The target is a putative acetyltransferase from Bacillota.

Target sequence: MDKCRLIKPDISYEKDIISFRKEMLDANSSMDGTGPLKRMDSIVEWLEFNHRLENKNTVPANWVTTEQYIYVREIDNKIIGMIQFRHYFNDYIEKYAGHIGYSVRPDERRKGYAKRMLSDCLQICKAYGLKDVLILCIQGNEGSKRTIMANGGIYESTVYCESDDVYLERYWIHL

Starting nanobody, numbered sequentially along the chain: QVQLQESGGGLVQPGGSLRLSCAASGTKSSLYSVGWYRQAPGKERELVASINFEEYIRYAESVEGRFTISRDNVKNTLYLQMNSLKPEDTAMYYCRDNLDQSWGQGTQVTVSS

Computed backbone of the complex, before any changes:
């Protein structure tokens, strides 16, 4: 597998961010770990929103400081996936969201990139000071479950999210 | 705390369209997990459409294909585009912020021939 790195998105990736979104939408894929990218009119607005999420002075009062990353293959500068790291919890995030959300580009799936992207993000979480990381997946999402388990995820419980009408499996990863 | 204000309801003929809006004000909050609910006379309040923080969208079966939920994260506004309206869509429509468990006051939609 080609070398990849997590970076914070910037305007130099604008064209590939647009392509990533189009491919995800065309594949009818969920876009976990991308914030409002799905429906943002411009990439500049998405980047500005990400900046506000990182700063405790600008993050919405009902959210938590959050870092947005893109996972970039170095040989061709292609965005392979996107991942968010939410720094702490409020009641909603602890129950239904967890620390991590992520997505992999449709044509790059089943190549081991999801496992590596999560592993690389867990090092960021550890450097930030976390001892344990909470990750959720929708019940029946075997791809996400395998990725979490491959990174040492230990099942905790399943909760029902009424507003989304889904069952969510909760996993902890000890760092 | 967030305050929610719905608008855009009214009287419309069957087959018509309306666009509902829900503006959030008060504290610095964002509409991350939000939805539209409705309550017809003598019925329980039911979910119409929702968007969560990962942009996952859910519609009630009775409105899928006719209604479209959207939000503007910059303006802190939730929308419901209602097309091909039917008499059974007549109800008071409410927006809800699921994070704060806050409700708006509602806006009446009446579909009458």
């Amino acid at each position: 597998m080609d070398k990849c790195r997590l970076i914070k998105p910037d305007i130099s990736y604008e064209k590939d961010i647009i392509s990533f979104r189009k491919e995800m939408l065309d594949a009818n894929s969920s876009m976990d770990g991308t914030g409002p990218l799905k429906r943002m009119d411009s990439i500049v607005e998405w980047l500005e929103f990400n900046h506000r999420l990182e700063n405790k002075n600008t993050v919405p009062a009902n959210w938590v400081t959050t870092e947005q990353y893109i996972y970039v293959r170095e040989i061709d500068n292609k965005i392979i996936g996107m991942i968010q790291f939410r720094h702490y919890f409020n009641d909603y995030i602890e129950k239904y969201a967890g620390h991590i959300g992520y997505s992999v580009r449709p044509d790059e799936r089943r190549k081991g990139y999801a496992k590596r992207m999560l592993s690389d993000c867990l090092q960021i979480c550890k450097a930030y000071g976390l001892k344990d990381v909470l990750i959720l997946c929708i019940q029946g999402n075997e791809g996400s479950k395998r990725t979490i388990m491959a990174n040492g995820g230990i099942y905790e419980s399943t909760v029902y999210c009424e507003s989304d009408d889904v069952y969510l499996e909760r996993y902890w990863i000890h760092l | 705390q967030v305050q929610l204000q719905e608008s855009g309801g009214g009287l419309v003929q069957p087959g018509g369209s309306l666009r509902l809006s829900c503006a959030a004000s008060g504290t610095k909050s964002s509409l991350y997990s939000v939805g539209w609910y409705r309550q017809a006379p003598g019925k329980e309040r039911e979910l119409v459409a929702s968007i969560n923080f990962e942009e996952y969208i859910r519609y009630a079966e009775s409105v899928e294909g006719r209604f479209t939920i959207s939000r503007d994260n910059v303006k802190n506004t939730l929308y419901l585009q209602m097309n091909s309206l039917k008499p059974e869509d007549t109800a008071m429509y409410y927006c809800r912020d699921n994070l704060d468990q806050s409700w708006g006051q509602g806006t009446q939609v009446t579909v009458s021939s």

All structures and changes in binding described here come from computation, not experiment.

## Round 1: Y32T/S33N/Y56D

With Y32T/S33N/Y56D, predicted affinity decreases sharply, and the complex cannot be modelled reliably. In the starting binder, Y32 of CDR1 rests against target F49, P60 and W63, S33 meets target Y92, and Y56 of CDR2 lies against target D164. Threonine offers much less nonpolar surface than tyrosine, and aspartate would put one acid beside another, but the individual effects cannot be separated.

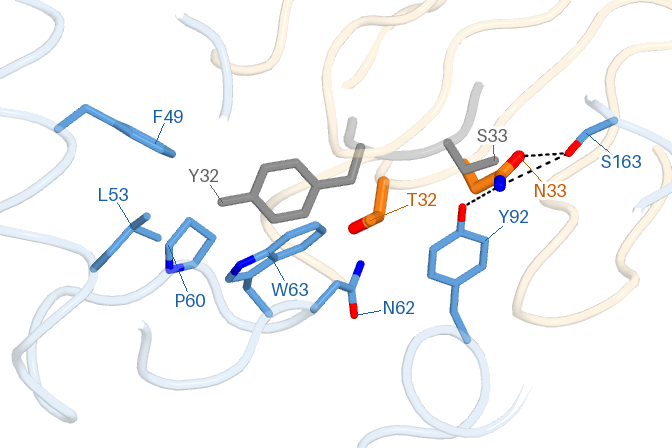
Y32T and S33N near target F49, P60, W63 and Y92, with old side chains gray, new ones orange and target residues blue. Dashes in these pictures mark polar contacts in a single prediction; some don't hold up in repeat predictions, and the text doesn't count them.

## Round 2: Y32F

Y32F ranks far higher than the starting design and becomes the incumbent. The ring keeps its contacts with target F49, P60 and W63 and adds N62, while binder R58 gains a hydrogen bond to the target's E162 backbone. This largely nonpolar patch probably suits a ring with no hydroxyl to desolvate.

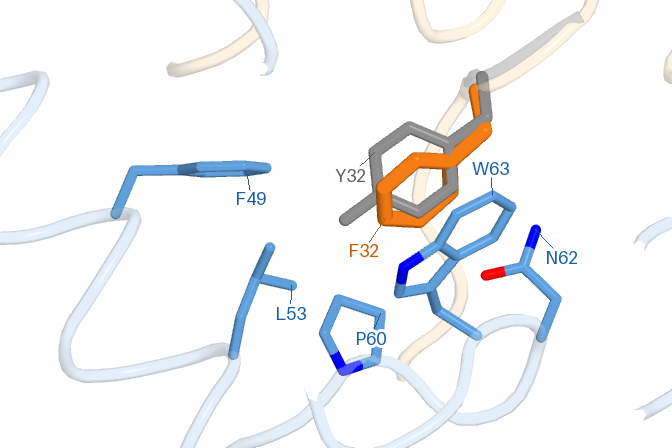
Y32F beside target F49, P60, N62 and W63.

## Round 3: K28Y/E54R/R58L

The combination K28Y/E54R/R58L underperforms badly in silico and yields no dependable binding mode. In the incumbent, binder K28 makes a main-chain hydrogen bond with target A61, E54 sits by target D32 and bonds to the G33 backbone, and R58 engages target E162 and D165. Arginine at 54 might seem a better neighbour for an aspartate, but any benefit is invisible in this combination.

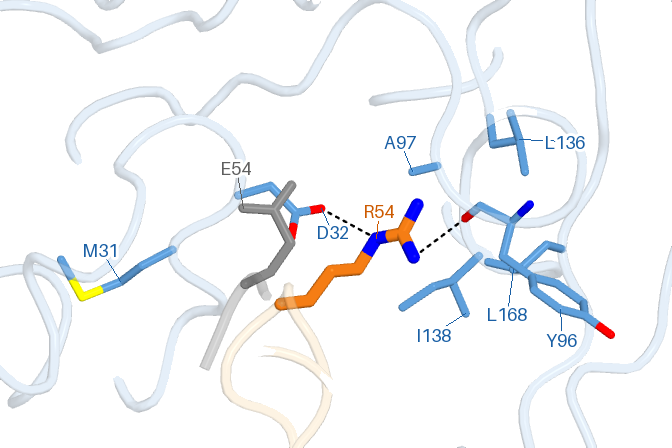
E54R with target M31, D32, Y96 and A97.

## Round 4: F53L

Predicted affinity is much lower with F53L, and the binder's placement becomes uncertain. F53, in CDR2, nestles among target W63, Y92 and A97. Leucine is also hydrophobic, so the loss suggests that this aromatic pocket needs the size and flat face of a ring.

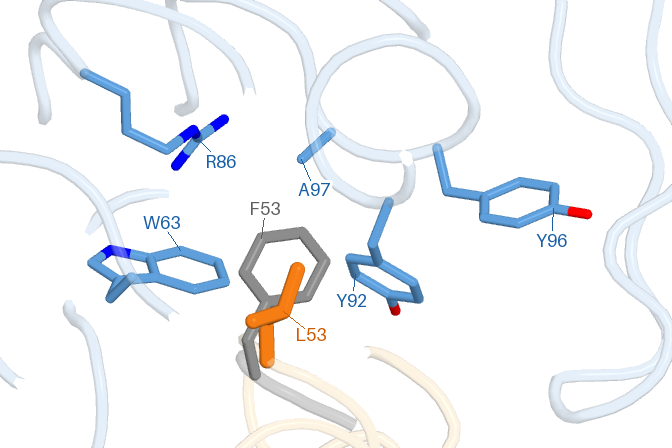
F53L, laid onto the earlier design's pose, among target W63, Y92 and A97.

## Round 5: N52H/F53L/L99I

N52H/F53L/L99I scores far below the incumbent, again without a trustworthy complex. Besides F53, it alters binder N52, which hydrogen-bonds to target D164, and L99 of CDR3, which touches target N62, W63 and Y92. F53L is damaging alone, so little can be learned about the other substitutions.

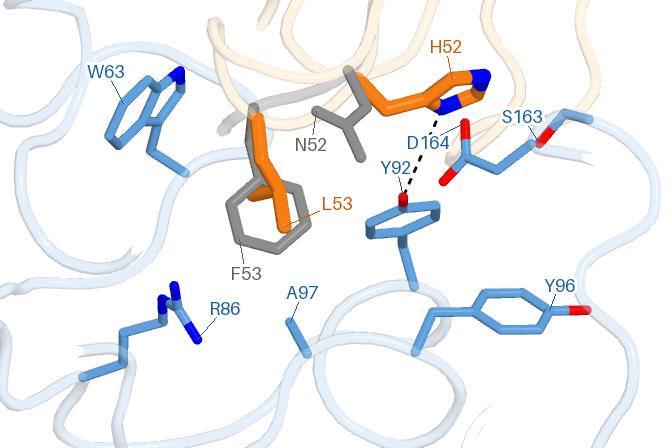
F53L and N52H near target W63, Y92, S163 and D164.

## Round 6: N52H

On its own, N52H brings a large decrease in predicted affinity and leaves the binding mode unresolved. Histidine can also donate a hydrogen bond, but its bulkier ring probably cannot reproduce the close fit of asparagine against target D164.

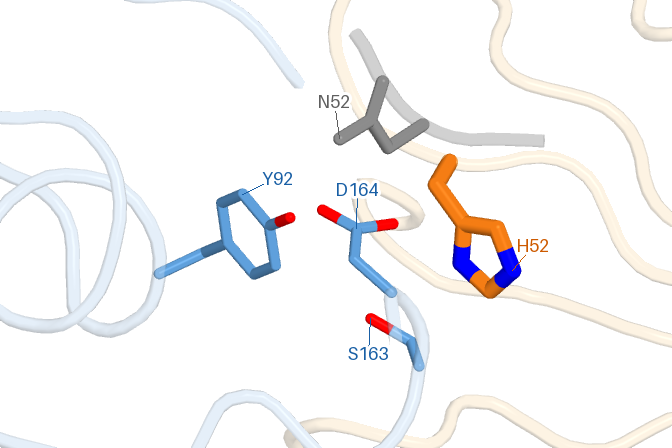
N52H beside target Y92, S163 and D164.

## Round 7: F32Y/V34A/I57L

F32Y/V34A/I57L ranks lower than the incumbent. The restored tyrosine keeps target W63 but leaves F49, P60 and N62 for Y92 and I93. Binder position 34 has no lasting target contact either way, and L57 touches target R39 as I57 did.

The wider interface shifts too: binder S30, F53 and E55 lose target P60, W63 and K38 respectively, while binder N73 reaches target F49 and N98 reaches S163. The outcome agrees with round 2, though the other substitutions may contribute.

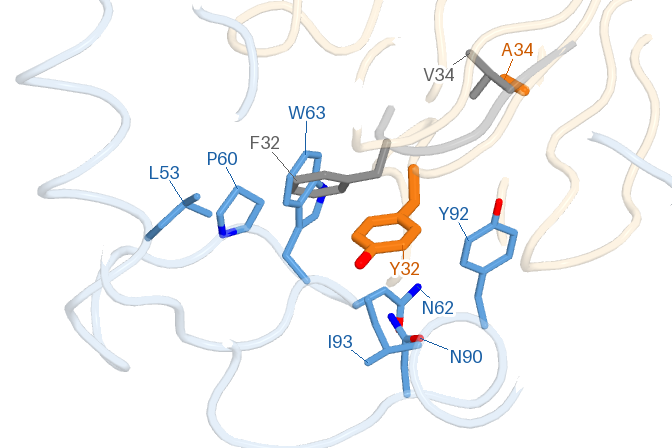
F32Y and V34A with target P60, W63, Y92 and I93.

## Round 8: S30Y/E54T/Y56K

For S30Y/E54T/Y56K, predicted affinity falls steeply. Binder Y30 keeps serine's contacts with target P60 and N62, and adds F49 and a hydrogen bond to R39. T54 stays by target D32 but loses the bond to the G33 backbone, and K56 does not hold tyrosine's contact with target D164, despite the opposite charge.

Binder I57 and R58 also lose their links to target R39 and E162, and framework R71 approaches the like-charged target R39. These costs plausibly outweigh the additions, which include new hydrogen bonds from binder E55 and N98.

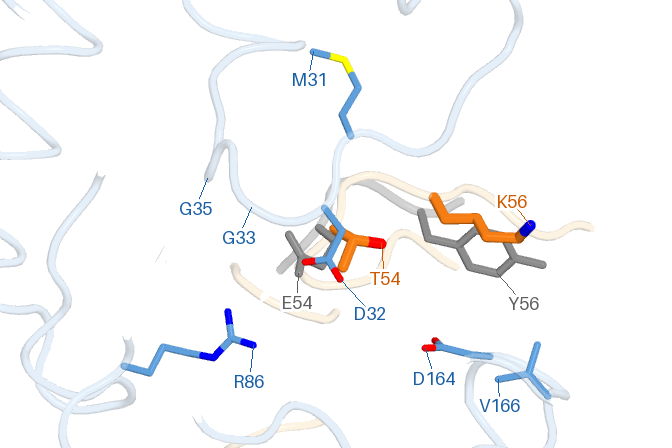
E54T and Y56K near target D32, G33, R86 and D164.

## Round 9: S33K

S33K underperforms by a wide margin in silico, with no convincing docked arrangement. In the incumbent, binder S33 sits against target Y92 and hydrogen-bonds to it. A long, charged lysine probably has no room there.

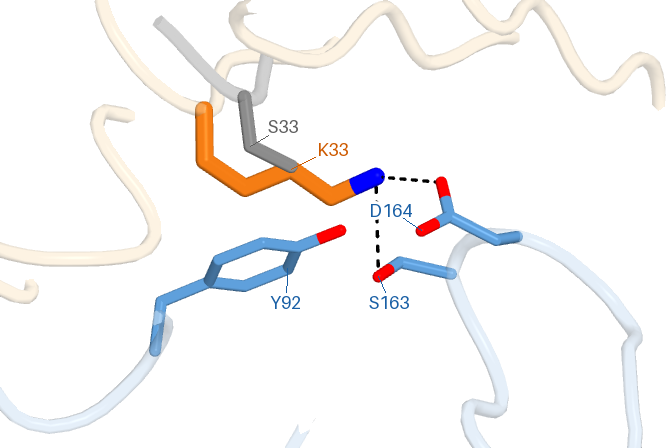
S33K beside target Y92, S163 and D164.

## Round 10: F53Y

Predicted affinity is far lower for F53Y. The ring still meets target W63, Y92 and A97, and the tyrosine adds a hydrogen bond to target R86. Binder K28 gains contact with target N62, while F32 loses it and E55 loses target K38. The contacts do not clearly explain so large a drop; accommodating the hydroxyl may cost more than its bond returns.

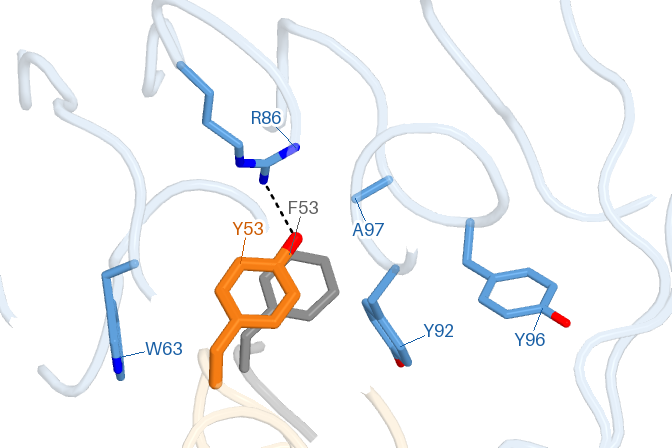
F53Y among target W63, R86, Y92 and A97.

## Round 11: L99N

L99N leaves predicted affinity about the same, and the incumbent stays. Asparagine gives up target N62 and W63, keeps Y92, and adds N90 and hydrogen bonds to the target backbone at D91 and Y92. Meanwhile, binder Y56 moves from target D164 to the target's S30, M31 and D32. The new polar contacts appear to offset the lost hydrophobic ones.

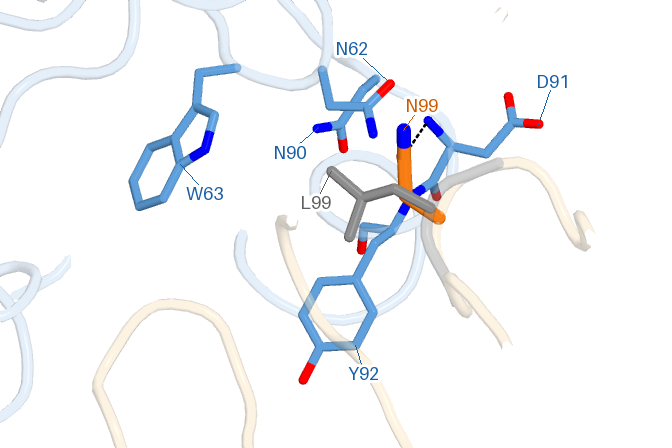
L99N with target N62, W63, N90, D91 and Y92.

## Round 12: S30M/S50L/R58N

The S30M/S50L/R58N variant ranks far lower, and its position on the target is indeterminate. In the incumbent, binder S30 meets target P60 and N62, while S50 and R58 hydrogen-bond to the target backbone at S163 and E162. Leucine at 50 removes a hydroxyl and adds bulk beside this loop, a plausible cause that is not tested alone.

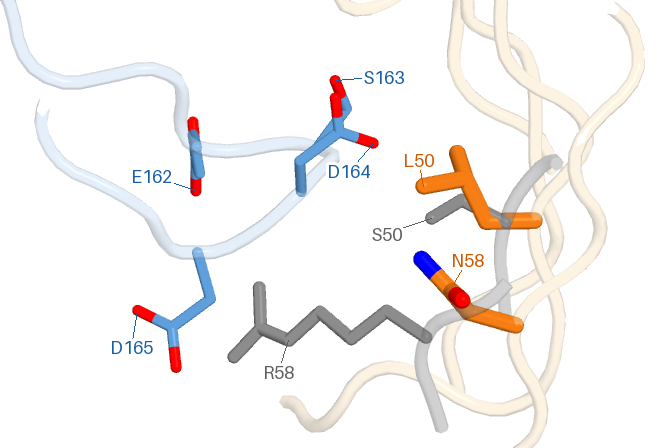
R58N and S50L along target E162, S163, D164 and D165.

## Round 13: S29F

With S29F, the design scores well below the incumbent. Binder S29 lies against target N62, whereas phenylalanine only grazes A61 and N62, and binder I57 loses target R39. The ring apparently finds no pocket and may disturb CDR1.

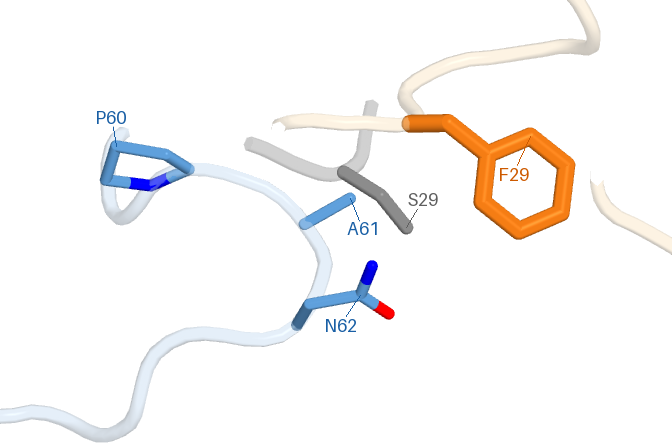
S29F beside target P60, A61 and N62.

## Round 14: N52K

N52K greatly decreases predicted affinity, and no reliable complex emerges. Lysine could in principle pair with target D164, the hydrogen-bond partner of binder N52. Taken with N52H, the result suggests that compact size and geometry matter more here than complementary charge.

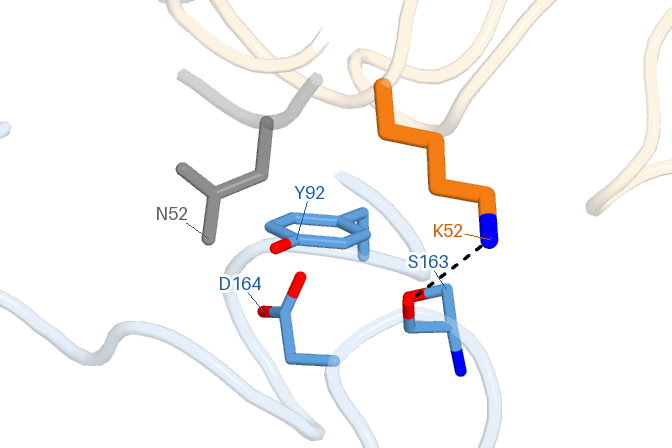
N52K near target Y92, S163 and D164.

## Round 15: S30R/F32I/N98R

S30R/F32I/N98R falls far below the incumbent in silico and cannot be placed with confidence. It removes the binder's ring from the target F49/P60/W63 patch. It also puts long cations at binder 30, beside target P60, and at 98, where asparagine only brushes target Y92 and S163. Any of these could be responsible.

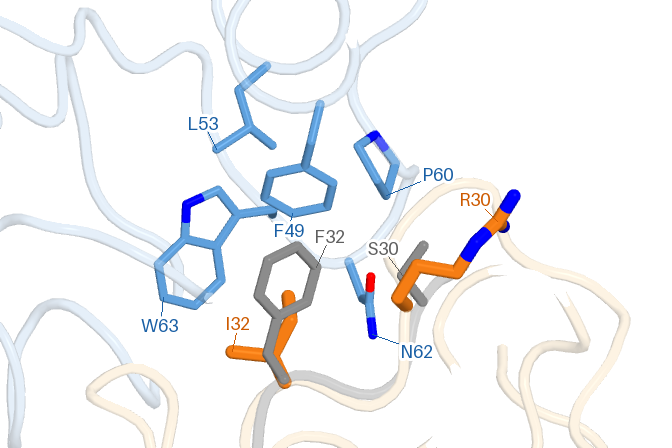
F32I and S30R, laid onto the earlier design's pose, by target F49, P60, N62 and W63.

## Round 16: K28D

Predicted affinity increases with K28D, which joins Y32F in the incumbent. Both lysine and aspartate at this CDR1 position make the same main-chain hydrogen bond with target A61, so the contacts do not explain the gain. Longer-range electrostatics or loop conformation may be involved.

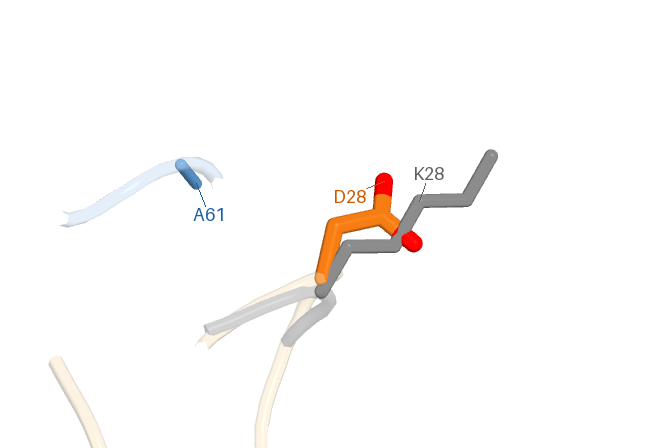
K28D beside target A61.

## Round 17: S30V/R58N/N98L

S30V/R58N/N98L outperforms the incumbent in silico, and all three substitutions are carried forward. Binder V30 keeps the contact with target P60 and the main-chain bond to N62, presenting a more nonpolar surface to the proline. N58 gives up arginine's bond to target E162 and salt bridge with D165, but stays against D164 and hydrogen-bonds to the S163 backbone.

Binder L98 settles against target S163, as does framework L47, while Y56 loses a bond to the target's D164 backbone. A closer fit around S163 may explain the gain, but no substitution can be credited alone. R58N also appears in round 12, so it is evidently tolerable with the right partners.

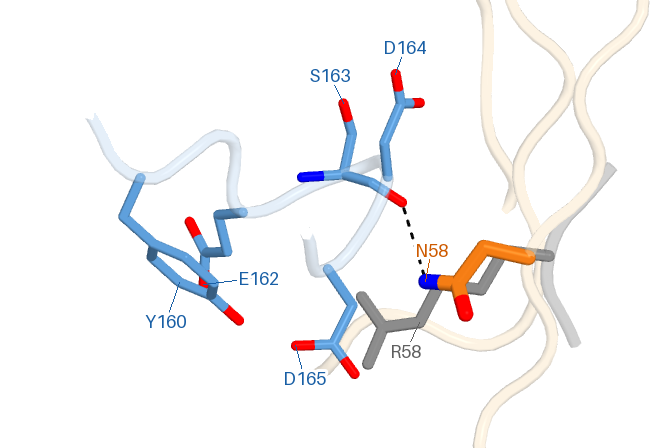
R58N beside target E162, S163, D164 and D165.

## Round 18: S29K

S29K ranks about level with the incumbent and is not kept. Lysine lies against target N62, which serine now only skims, but the added contact brings no clear predicted benefit.

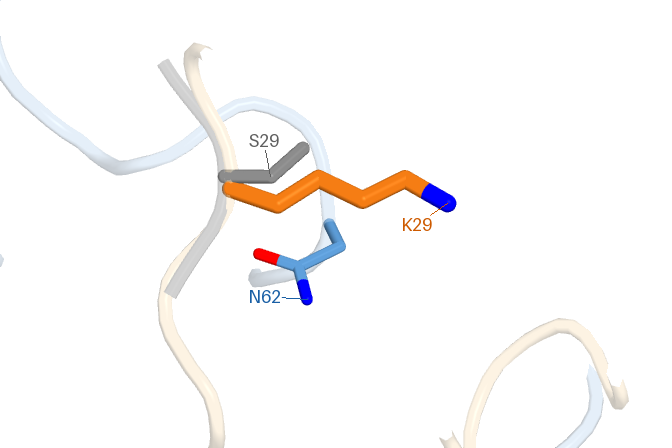
S29K beside target N62.

## The final design and what the target favors

The best design is the round 17 variant, carrying K28D/S30V/Y32F/R58N/N98L. It ranks far above the start, and its interface is modelled with confidence.

Final sequence: QVQLQESGGGLVQPGGSLRLSCAASGTDSVLFSVGWYRQAPGKERELVASINFEEYINYAESVEGRFTISRDNVKNTLYLQMNSLKPEDTAMYYCRDLLDQSWGQGTQVTVSS

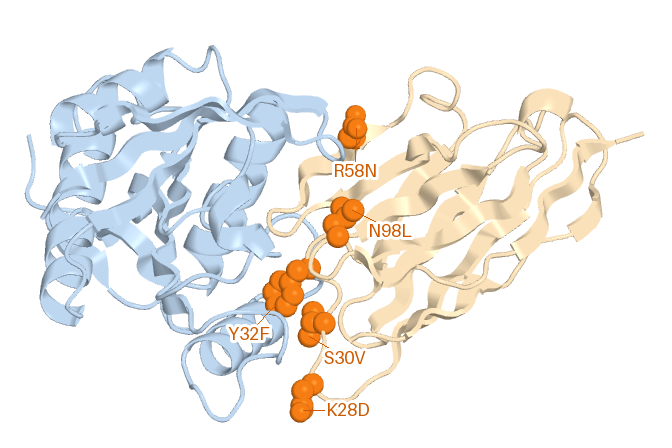
The final complex, with the target pale blue, the binder pale orange and side chains that differ from the start as orange spheres.

The predictions favor phenylalanine at binder positions 32 and 53, the first against target F49, P60 and W63 and the second among W63, Y92 and A97. Tyrosine ranks far lower at either, as does leucine at 53. They also favor compact polar residues at binder 33 and 52, where serine bonds to target Y92 and asparagine to D164. Lysine at either position and histidine at 52 are best avoided.

Along the target's S163 loop, the best model uses binder S50 and N58 for backbone hydrogen bonds and L47, Y56 and L98 for close contact. Binder E54 and E55 form salt bridges with target R86 and R39, although none of these positions is tested alone. In CDR1, the predictions favor aspartate over lysine at 28, accept valine at 30 and disfavor phenylalanine at 29. Lysine at 29 and asparagine at 99 are roughly neutral. Overall, they favor preserving the aromatic and small polar contacts over adding bulk or a positive charge beside the target's aspartates.